The binder covers a mostly greasy patch on its target, where side chains from neighbouring strands lie side by side and loops at the edges add prolines and a few charged residues. The target is an Fe2OG dioxygenase domain-containing protein from a Legionellales bacterium, and the binder is a nanobody. Structures and outcomes here are all computed, not measured, so real binding may differ.

Target sequence: MIIITKKSSEITQHISNEEPVIIVKNFIEEDICNHVRKSSHLFTKKNTPKIGNRNKETFWRIDVLPSKVETERIFRTLCIFPNDKLSIVKTTNPIFNKMAEFQDKYLEFGRHINSNIKRRPQILHYPIGGGFFDWHSHKRFPNNYGLILNLSKKDRDFQQGQTEVILENKKVIKLDDYTDIGDLILFRYDLAHRVAPCDPKEDLVFSDKGRWTAVLPLLS

Starting nanobody sequence: EVQLVESGGGLVQPGGSLRLSCAASGFTFSKYIMSWVRQAPGKGLEWVSYIIQQLGLTNYADSVKGRFTISRDNSKNTLYLQMNSLRAEDTASYYCARLGAGGRRRIVWGQGTLVTVSS

Here is the predicted structure of the unmutated complex.
């Protein structure tokens, strides 16, 4: 049901078996995760957010949508363009390069990349005080599995606000029972999933606390 | 009890101005992202503007940018929408909304105030 491994070399069989959730422990060292998290927050303090996805260079935006338009969400998104000459890009490229190597080796993502389908490196921030992403799912092409790298430490950076997945048997799996900072989560991309509200009883604040993640989808 | 009550709607000529107010009660106003949403007769909801106090950030739909200004007064628990250079296509019911944490029930809507822009 949930596969937990410290060795990436075991992944091929679990992917072949269509395991719904695969967790690679200690994929990125905690100190690197902390540096990326803090640098990402600093970038948002030093730069005015942009609107939408129309930018051609590294930027951040606020994703705030009501349920009647699209899936409800409150989070910050940093969109990283790997060739930009910015300190945040230099800081984040190593983690996205490792994630891309993993995708190519075990998920065959490189075979799907073309002029229209590219890796879109993103850092996501679910703020303390109710940051969330409500229930949704994706098509399994070109992303057979979704990847989430945890950049926050449970019980230090947040208490609540975990990724949750609904399995085909309707069981809800709370992934923070199995994962923490530096762990890589793979999940079948068509499973319903969400990020539960981050410490919703606290005041809403956009700090370096809360739930920070790195994602690397193939997008058009 | 959480309540949002809009006021300030009415009939106005094209090119005119109106200021909408939304009185908030039953929650700590300064802690929430606030927004304006509108619905033209016979059409779906359209996102107009939002204000994020925690970032000092405002944002607007392209259709109103440069003409509408969202603001808030936390000491009065009131959200505002200043609407200038009004056009016939701005005719709609305007709703104040509080965005919150988790699930659809988190959004609290006001009852709306009607703005009619007509010669």
């Amino acid at each position: 049901m949930i596969i937990i491994t410290k060795k990436s070399s075991e992944i091929t069989q679990h992917i072949s078996n269509e395991e719904p959730v695969i967790i690679v422990k200690n994929f990125i060292e905690e100190d690197i995760c902390n540096h990326v998290r803090k640098s990402s927050h600093l970038f948002t303090k030093k730069n005015t957010p942009k609107i939408g996805n129309r930018n051609k260079e590294t930027f951040w935006r606020i994703d705030v949508l009501p349920s009647k338009v699209e899936t409800e969400r409150i989070f910050r998104t940093l969109c990283i363009f790997p060739n930009d000459k910015l300190s945040i890009v230099k800081t984040t490229n190593p983690i996205f390069n490792k994630m891309a190597e993993f995708q190519d080796k075990y998920l065959e993502f490189g075979r799907h990349i073309n002029s229209n389908i590219k890796r879109r490196p993103q850092i996501l921030h679910y703020p303390i005080g109710g940051g969330f992403f409500d229930w949704h799912s994706h098509k399994r092409f070109p992303n057979n599995y979704g990847l989430i790298l945890n950049l926050s430490k449970k019980d230090r950076d947040f208490q609540q606000g975990q990724t949750e997945v609904i399995l085909e048997n309707k069981k809800v799996i709370k992934l923070d029972d199995y994962t923490d900072i530096g762990d890589l989560i793979l999940f079948r991309y068509d499973l319903a999933h969400r990020v539960a509200p981050c410490d919703p009883k606290e005041d809403l604040v956009f700090s370096d606390k809360g739930r920070w993640t790195a994602v690397l989808p193939l997008l058009s | 009890e959480v309540q949002l009550v809009e006021s300030g709607g009415g009939l106005v000529q094209p090119g005119g101005s109106l200021r909408l107010s939304c009185a908030a009660s039953g929650f700590t106003f300064s802690k929430y992202i606030m927004s304006w949403v509108r619905q033209a007769p016979g059409k779906g909801l359209e996102w107009v503007s939002y204000i994020i106090q925690q970032l000092g950030l405002t944002n607007y739909a392209d259709s109103v940018k440069g003409r509408f200004t969202i603001s808030r007064d936390n000491s009065k628990n009131t959200l505002y929408l200043q609407m200038n250079s009004l056009r016939a296509e701005d005719t709609a019911s305007y709703y104040c909304a509080r965005l919150g944490a988790g699930g659809r029930r988190r959004i609290v809507w006001g009852q709306g105030t009607l703005v009619t822009v007509s010669s």

Residues are numbered sequentially along each chain, not by an antibody scheme. On the target, W60, I62, V64, L65, I74, L204 and F206 form the greasy strand surface. P49, I51, P66, K68, E72, F132 and D203 lie in the loops around it. In the starting model, the binder's CDR1 and CDR2 place I33, I52, Q54 and L55 over the strands, while K31 forms a salt bridge with D203. CDR3 brings L99 to V64, A101 to G130, R106 to F132, and I107 to P66 and E72. This is the first working design.

True or false: K31N/Q54F/A101N, one edit in each CDR, would cost the binder some of its binding to the target.

True, binding is predicted to be lost, and the working design stays as it is. K31 pairs with D203, Q54 packs against L204 and F206, and A101 sits on G130. The model cannot place the variant with confidence, so its new contacts are unknown. Asparagine has no charge to offer D203, which may be part of the loss, but the three edits can't be separated.

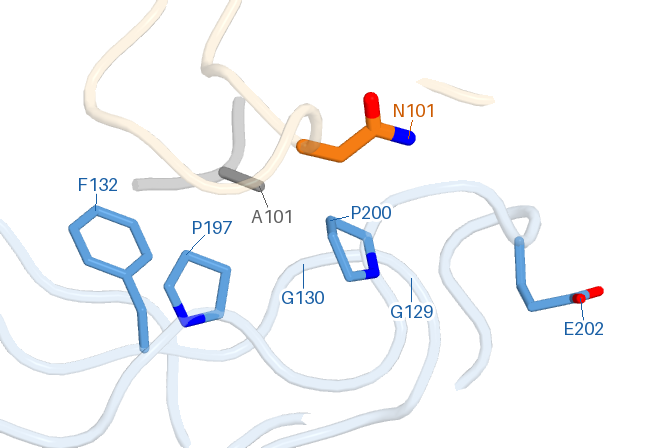
Close-up of A101N, old side chain gray, new one orange and target residues blue, including G130, F132 and P197. Throughout, dashed lines are the polar contacts of just the one model drawn; the description keeps to bonds found in a majority of the models.

Suppose I52L/L57F, both in CDR2, were present. Would this binder become a poorer binder of the target?

Yes, a poorer one by prediction, so neither edit is kept. I52 packs on I62 and F206, and L57 on P49. Both replacements are still hydrophobic, so greasiness alone is not enough; shape probably matters too. With no reliable pose for the variant, which edit does the harm stays open.

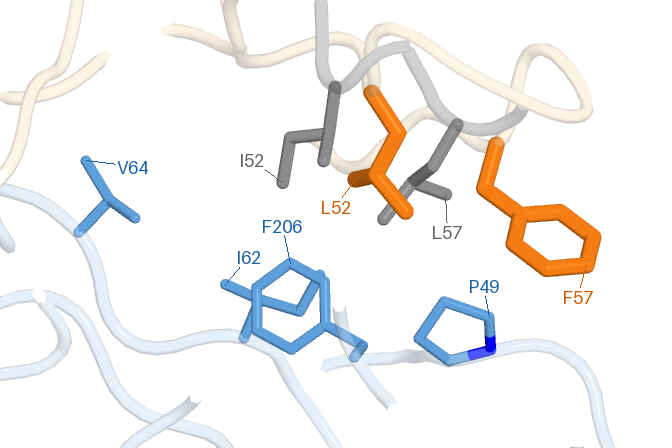
Close-up of I52L and L57F, with target residues P49, I62, V64 and F206.

Following A101P/R106G, both in CDR3, how does the binder compare with the working design in its binding to the target?

It is predicted to bind better, and both edits are carried forward. A101 touches only G130, whereas P101 packs on G130, P197 and P200. R106 gives up its packing on F132, and G106 makes no steady contact. The wider contact of the proline is a likely reason, though the edits arrive together and neither can be credited alone.

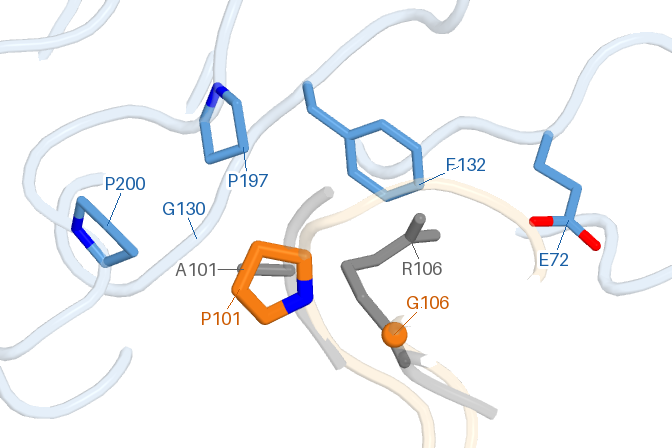
Close-up of A101P and R106G, with target residues E72, G130, F132, P197 and P200.

How would you describe the impact of I33L/L55R/G103L, one edit in each CDR, on binding?

Strongly negative, most likely, and the working design is unchanged. I33 now packs on I74 and L204, L55 on F206, and G103 lies only loosely near E72, F132 and D134. The variant has no dependable pose. L55R would put a charge beside a greasy residue, a plausible cost among three possible ones.

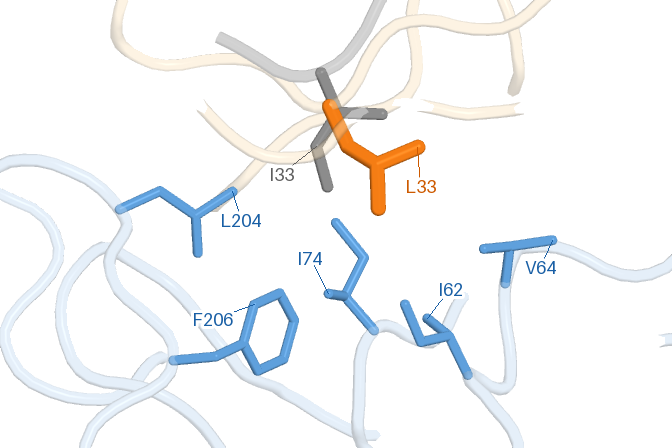
Close-up of I33L, with target residues I62, V64, I74, L204 and F206.

True or false: S35W/G103H, in CDR1 and CDR3, would cost the binder some of its binding to the target.

True, a loss is predicted, and the edits are dropped. S35 merely grazes P66, while W35 packs on V64, L65 and P66. H103 makes only slight contact with F132. Elsewhere, L99 gains I74 but leaves P66, P101 trades P197 for G129, and R104 loses its backbone hydrogen bond to E72. The bulk of tryptophan may be what disturbs CDR3, so added contact in one place need not be a net gain.

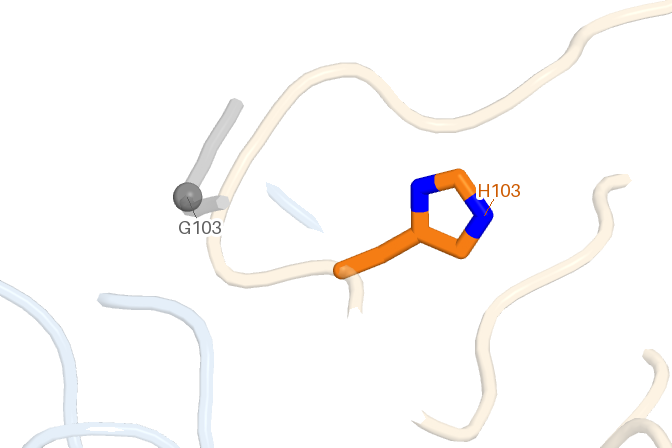
Close-up of G103H, the old binder laid onto the new pose, with no target residue near enough to be drawn.

Suppose L55E/L99N, in CDR2 and CDR3, were present. Would this binder become a poorer binder of the target?

Yes, a poorer one is expected, and the working design stands. L55 packs on F206 and L99 on P66, both greasy partners. The variant's pose is uncertain, but glutamate and asparagine are polar and probably suit those neighbours badly. The pair does not show which edit matters more.

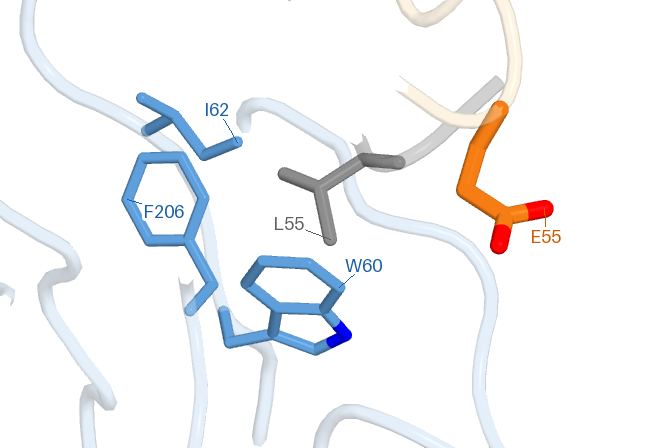
Close-up of L55E, with target residues W60, I62 and F206.

Following I33E/N59L/G103Y, one edit in each CDR, how does the binder compare with the working design in its binding to the target?

It is predicted to bind far worse, so nothing is carried forward. I33 packs on I74 and L204, N59 on I51, and G103 has only light contact with the target. No trustworthy pose shows what replaces these. A charged glutamate in I33's greasy surroundings is a likely problem, but the other two edits may contribute.

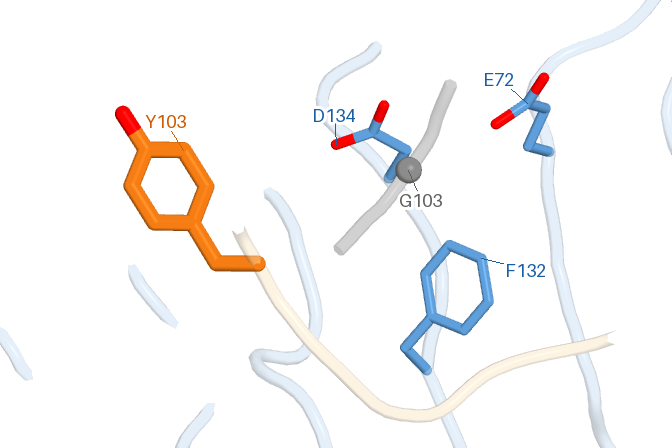
Close-up of G103Y, the variant laid onto the earlier design's pose, with target residues E72, F132 and D134.

How would you describe the impact of I107T, a single edit in CDR3, on binding?

Positive, most likely, and T107 joins the working design. I107 packs on P66; T107 instead forms a hydrogen bond with E72. The gain probably comes from giving an acidic residue a polar partner, and because this edit stands alone, the predicted improvement belongs to it.

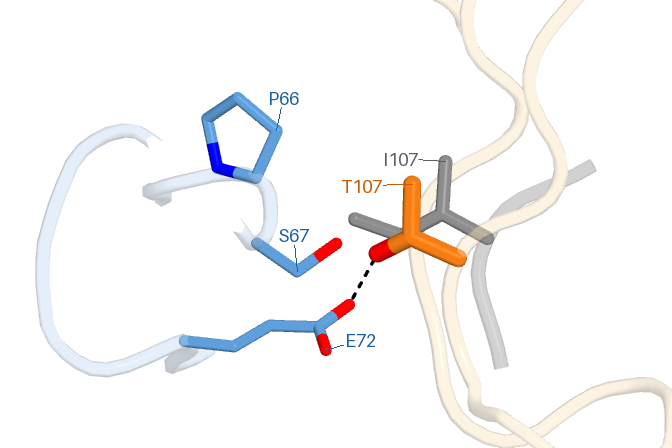
Close-up of I107T, with target residues P66, S67 and E72.

True or false: Q53N, in CDR2, would cost the binder some of its binding to the target.

False; binding is predicted to be retained at about the same level, and Q53 stays. Neither side chain makes steady contact with the target, which fits the small effect. The framework residue W109 picks up packing on S67, with no clear benefit.

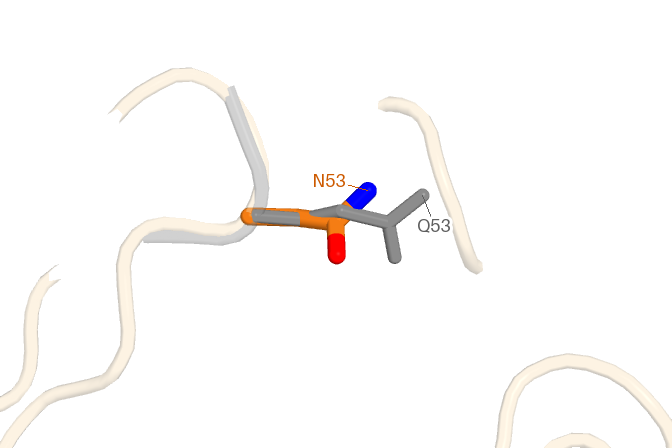
Close-up of Q53N, with no target residue near enough to be drawn.

Suppose G106K, in CDR3, were present. Would this binder become a poorer binder of the target?

No, about as good as before by prediction, and the working design keeps G106. The glycine only brushes E72, while K106 packs on it and forms a salt bridge with D134. Opposite charges make that pairing sensible, yet the contacts do not explain why it brings no visible gain.

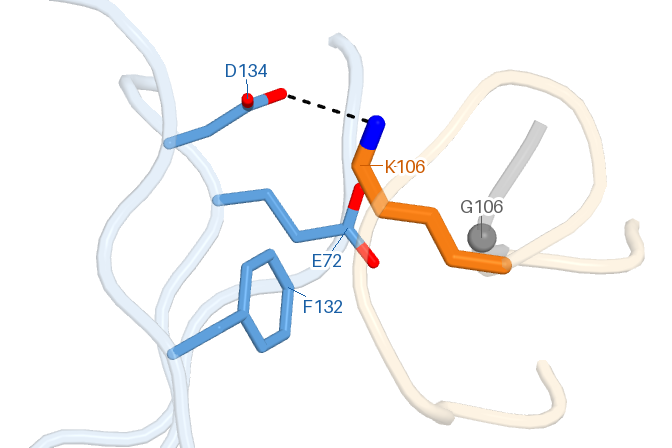
Close-up of G106K, with target residues E72, F132 and D134.

Following K31R/I52W/N59V, in CDR1 and CDR2, how does the binder compare with the working design in its binding to the target?

It is predicted to bind far worse, and the edits are set aside. K31 holds D203, I52 packs on I62 and F206, and N59 on I51. Arginine keeps the positive charge, so lost charge is not the explanation here. Tryptophan is much larger than isoleucine and may not fit, but the variant has no firm pose to confirm it.

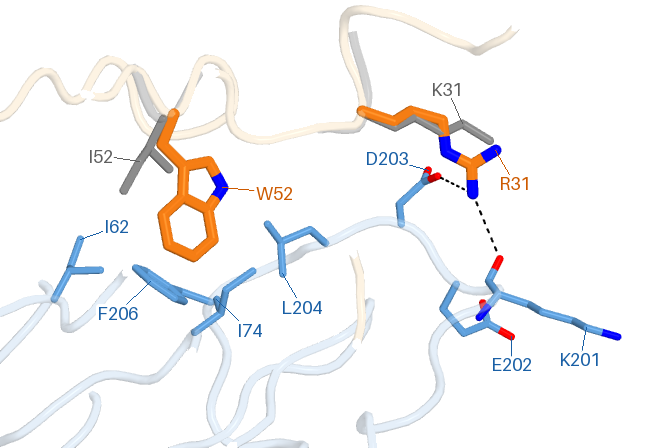
Close-up of I52W and K31R, with target residues including I62, D203, L204 and F206.

How would you describe the impact of Q54M/G106R/T107I, in CDR2 and CDR3, on binding?

Strongly negative, most likely, and the working design remains. M54 keeps the packing of Q54 on L204 and F206, and R106 finds no steady contact. I107 packs on P66 and E72 but lacks T107's hydrogen bond to E72, and I52 loses F206. T107I reverses an edit that helped by itself, so it probably accounts for part of the loss; the rest cannot be assigned.

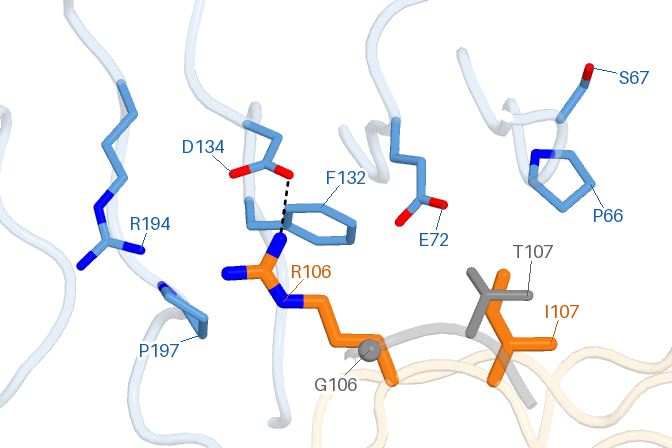
Close-up of T107I and G106R, with target residues including P66, E72, F132 and D134.

True or false: K31L/I52L/L55Y, in CDR1 and CDR2, would cost the binder some of its binding to the target.

True, and the predicted loss is large, so the working design is untouched. K31 pairs with D203, I52 packs on I62 and F206, and L55 on F206. Leucine at 31 cannot form a salt bridge, one probable cost. The model offers no secure pose, so the shares of the three edits stay unknown.

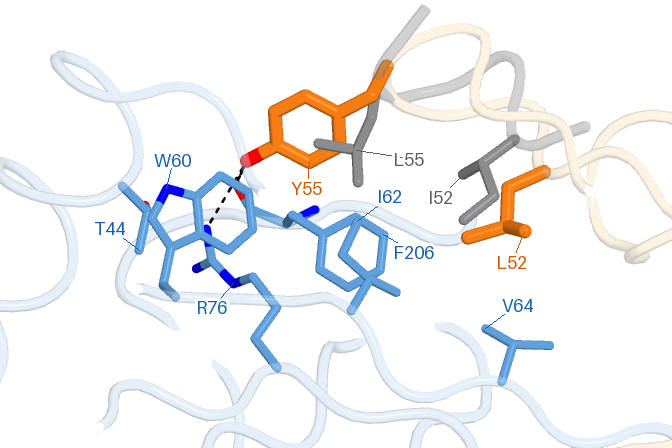
Close-up of L55Y and I52L, with target residues including W60, I62, V64 and F206.

Suppose R105F, in CDR3, were present. Would this binder become a poorer binder of the target?

No, about as good as before by prediction, and R105 is kept. R105 hardly meets E72, whereas F105 packs on P66, S67 and K68 and makes a backbone hydrogen bond to E72. R104 packs on K68 and its side chain hydrogen-bonds to that residue's backbone, and P101 reaches F132. But the whole pose shifts and N59 leaves I51, which may offset the gains.

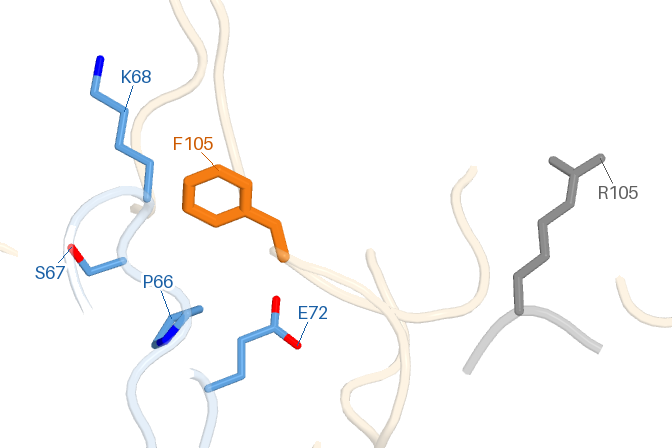
Close-up of R105F, the old binder laid onto the new pose, with target residues P66, S67, K68 and E72.

Following L55P/G100Y/T107S, in CDR2 and CDR3, how does the binder compare with the working design in its binding to the target?

It is predicted to bind far worse, and no edit is adopted. L55 packs on F206, G100 lies lightly against E72, I74 and F132, and T107 hydrogen-bonds to E72. Tyrosine is far bulkier than glycine and may crowd that spot. Serine keeps a hydroxyl, so its part is especially unclear, and the variant's pose is not reliable.

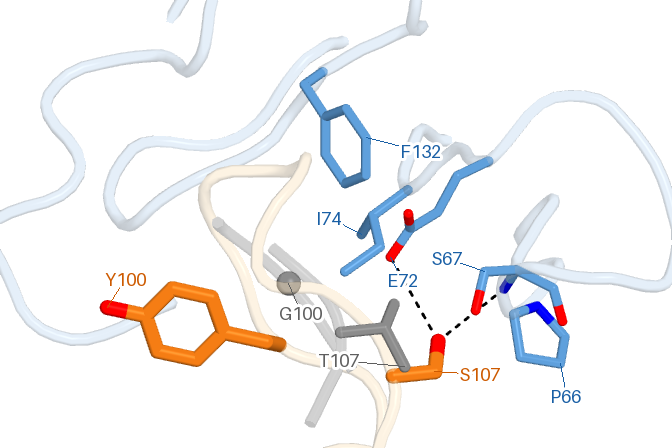
Close-up of T107S and G100Y, with target residues P66, S67, E72, I74 and F132.

How would you describe the impact of K31N/G100K/T107K, in CDR1 and CDR3, on binding?

Negative, most likely, and the working design is retained. N31 still packs on D203 and hydrogen-bonds to it, but the salt bridge is gone. K100 only skims F132, K107 has no steady contact in place of the hydrogen bond to E72, and N59 loses I51. Giving up the charge pairing at D203 is a probable cost, though not a separable one.

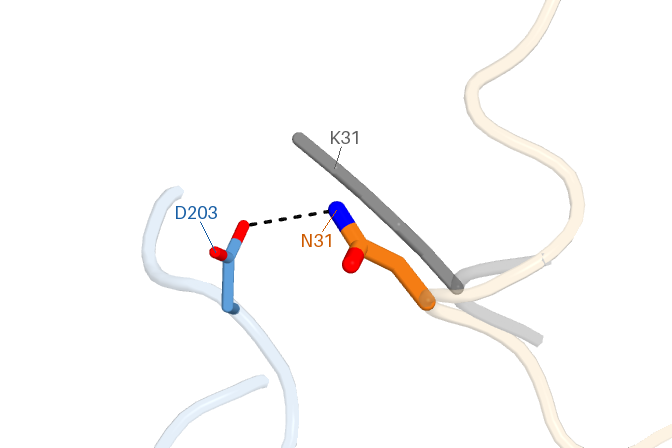
Close-up of K31N, with target residue D203.

True or false: F29L/L99I/G102V, in CDR1 and CDR3, would cost the binder some of its binding to the target.

False; it is predicted to gain binding, and all three edits are carried forward. L99 packs on V64 and P66, while I99 also reaches L65 and I74. V102 lightly touches P200, and position 29 has no steady contact before or after. G100 gains a backbone hydrogen bond to E72, and P101 packs on F132. The broader greasy contact of I99 is a likely contributor, but the edits were not tried singly.

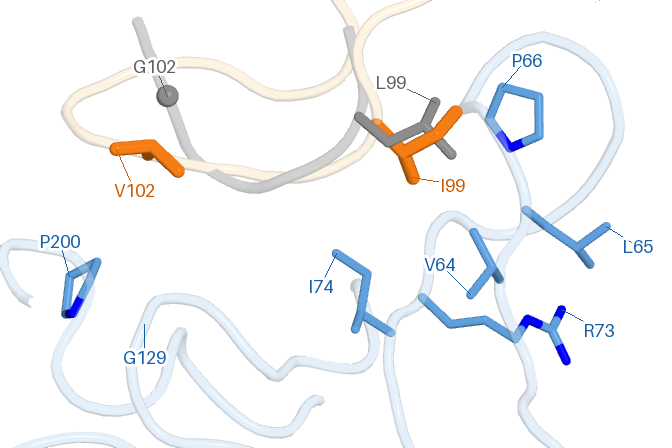
Close-up of L99I and G102V, with target residues including V64, L65, P66, I74 and P200.

Suppose I33V/I52L/T107L, one edit in each CDR, were present. Would this binder become a poorer binder of the target?

Yes, a much poorer one by prediction, so the working design stands. I33 packs on V64, I74 and L204, and I52 on I62 and F206. T107 packs on P66 and hydrogen-bonds to E72 and to the backbone of S67. Leucine at 107 cannot make those side-chain hydrogen bonds, a probable cost, but the variant lacks a confident pose and the edits come together.

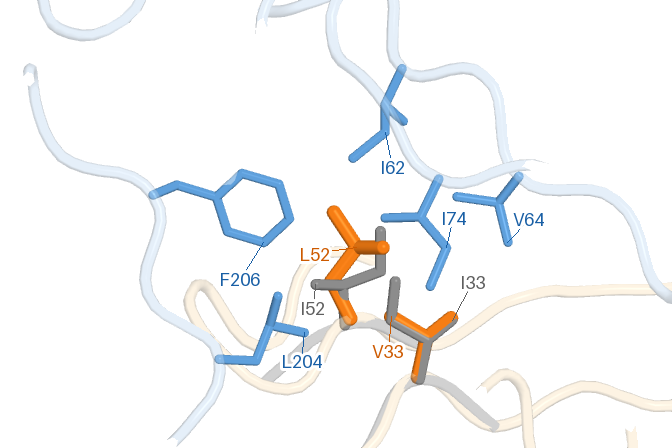
Close-up of I52L and I33V, the variant laid onto the earlier design's pose, with target residues I62, V64, I74, L204 and F206.

The overall best is therefore the design that carries F29L, L99I, A101P, G102V, R106G and I107T. It is predicted to bind far better than the starting nanobody.

Final nanobody sequence: EVQLVESGGGLVQPGGSLRLSCAASGFTLSKYIMSWVRQAPGKGLEWVSYIIQQLGLTNYADSVKGRFTISRDNSKNTLYLQMNSLRAEDTASYYCARIGPVGRRGTVWGQGTLVTVSS

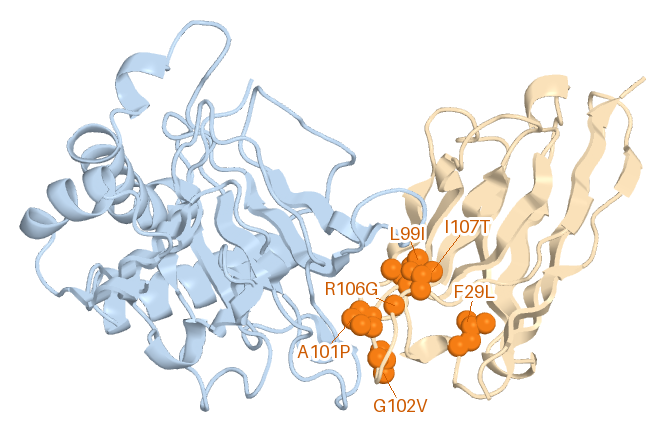
The whole final complex, target pale blue and binder pale orange, with the side chains that differ from the start shown as orange spheres.

What does this target want from a binder? The predictions favor greasy side chains over its strands: isoleucine at 33 and 52, and leucine at 55. Every replacement tried there, even another hydrophobic one, came with a loss, though always alongside other edits. At 99, isoleucine came with a gain and asparagine with a loss, so a hydrophobic residue looks the safer choice.

At the edges, the predictions favor lysine at 31, facing D203; asparagine, arginine and leucine all appeared in losing combinations. Threonine at 107, facing E72, has the clearest support, since it helped as a lone edit. Proline at 101 arrived with a gain and suits the loop surface around F132 and P197. Positions 53, 105 and 106 look more forgiving, as a single edit at each changed little.

What the predictions warn against is charge over the greasy strands, and bulk added for its own sake: new contacts at 35 and 105 brought no overall gain. Most losses came from combined edits, so blame on any one residue remains tentative.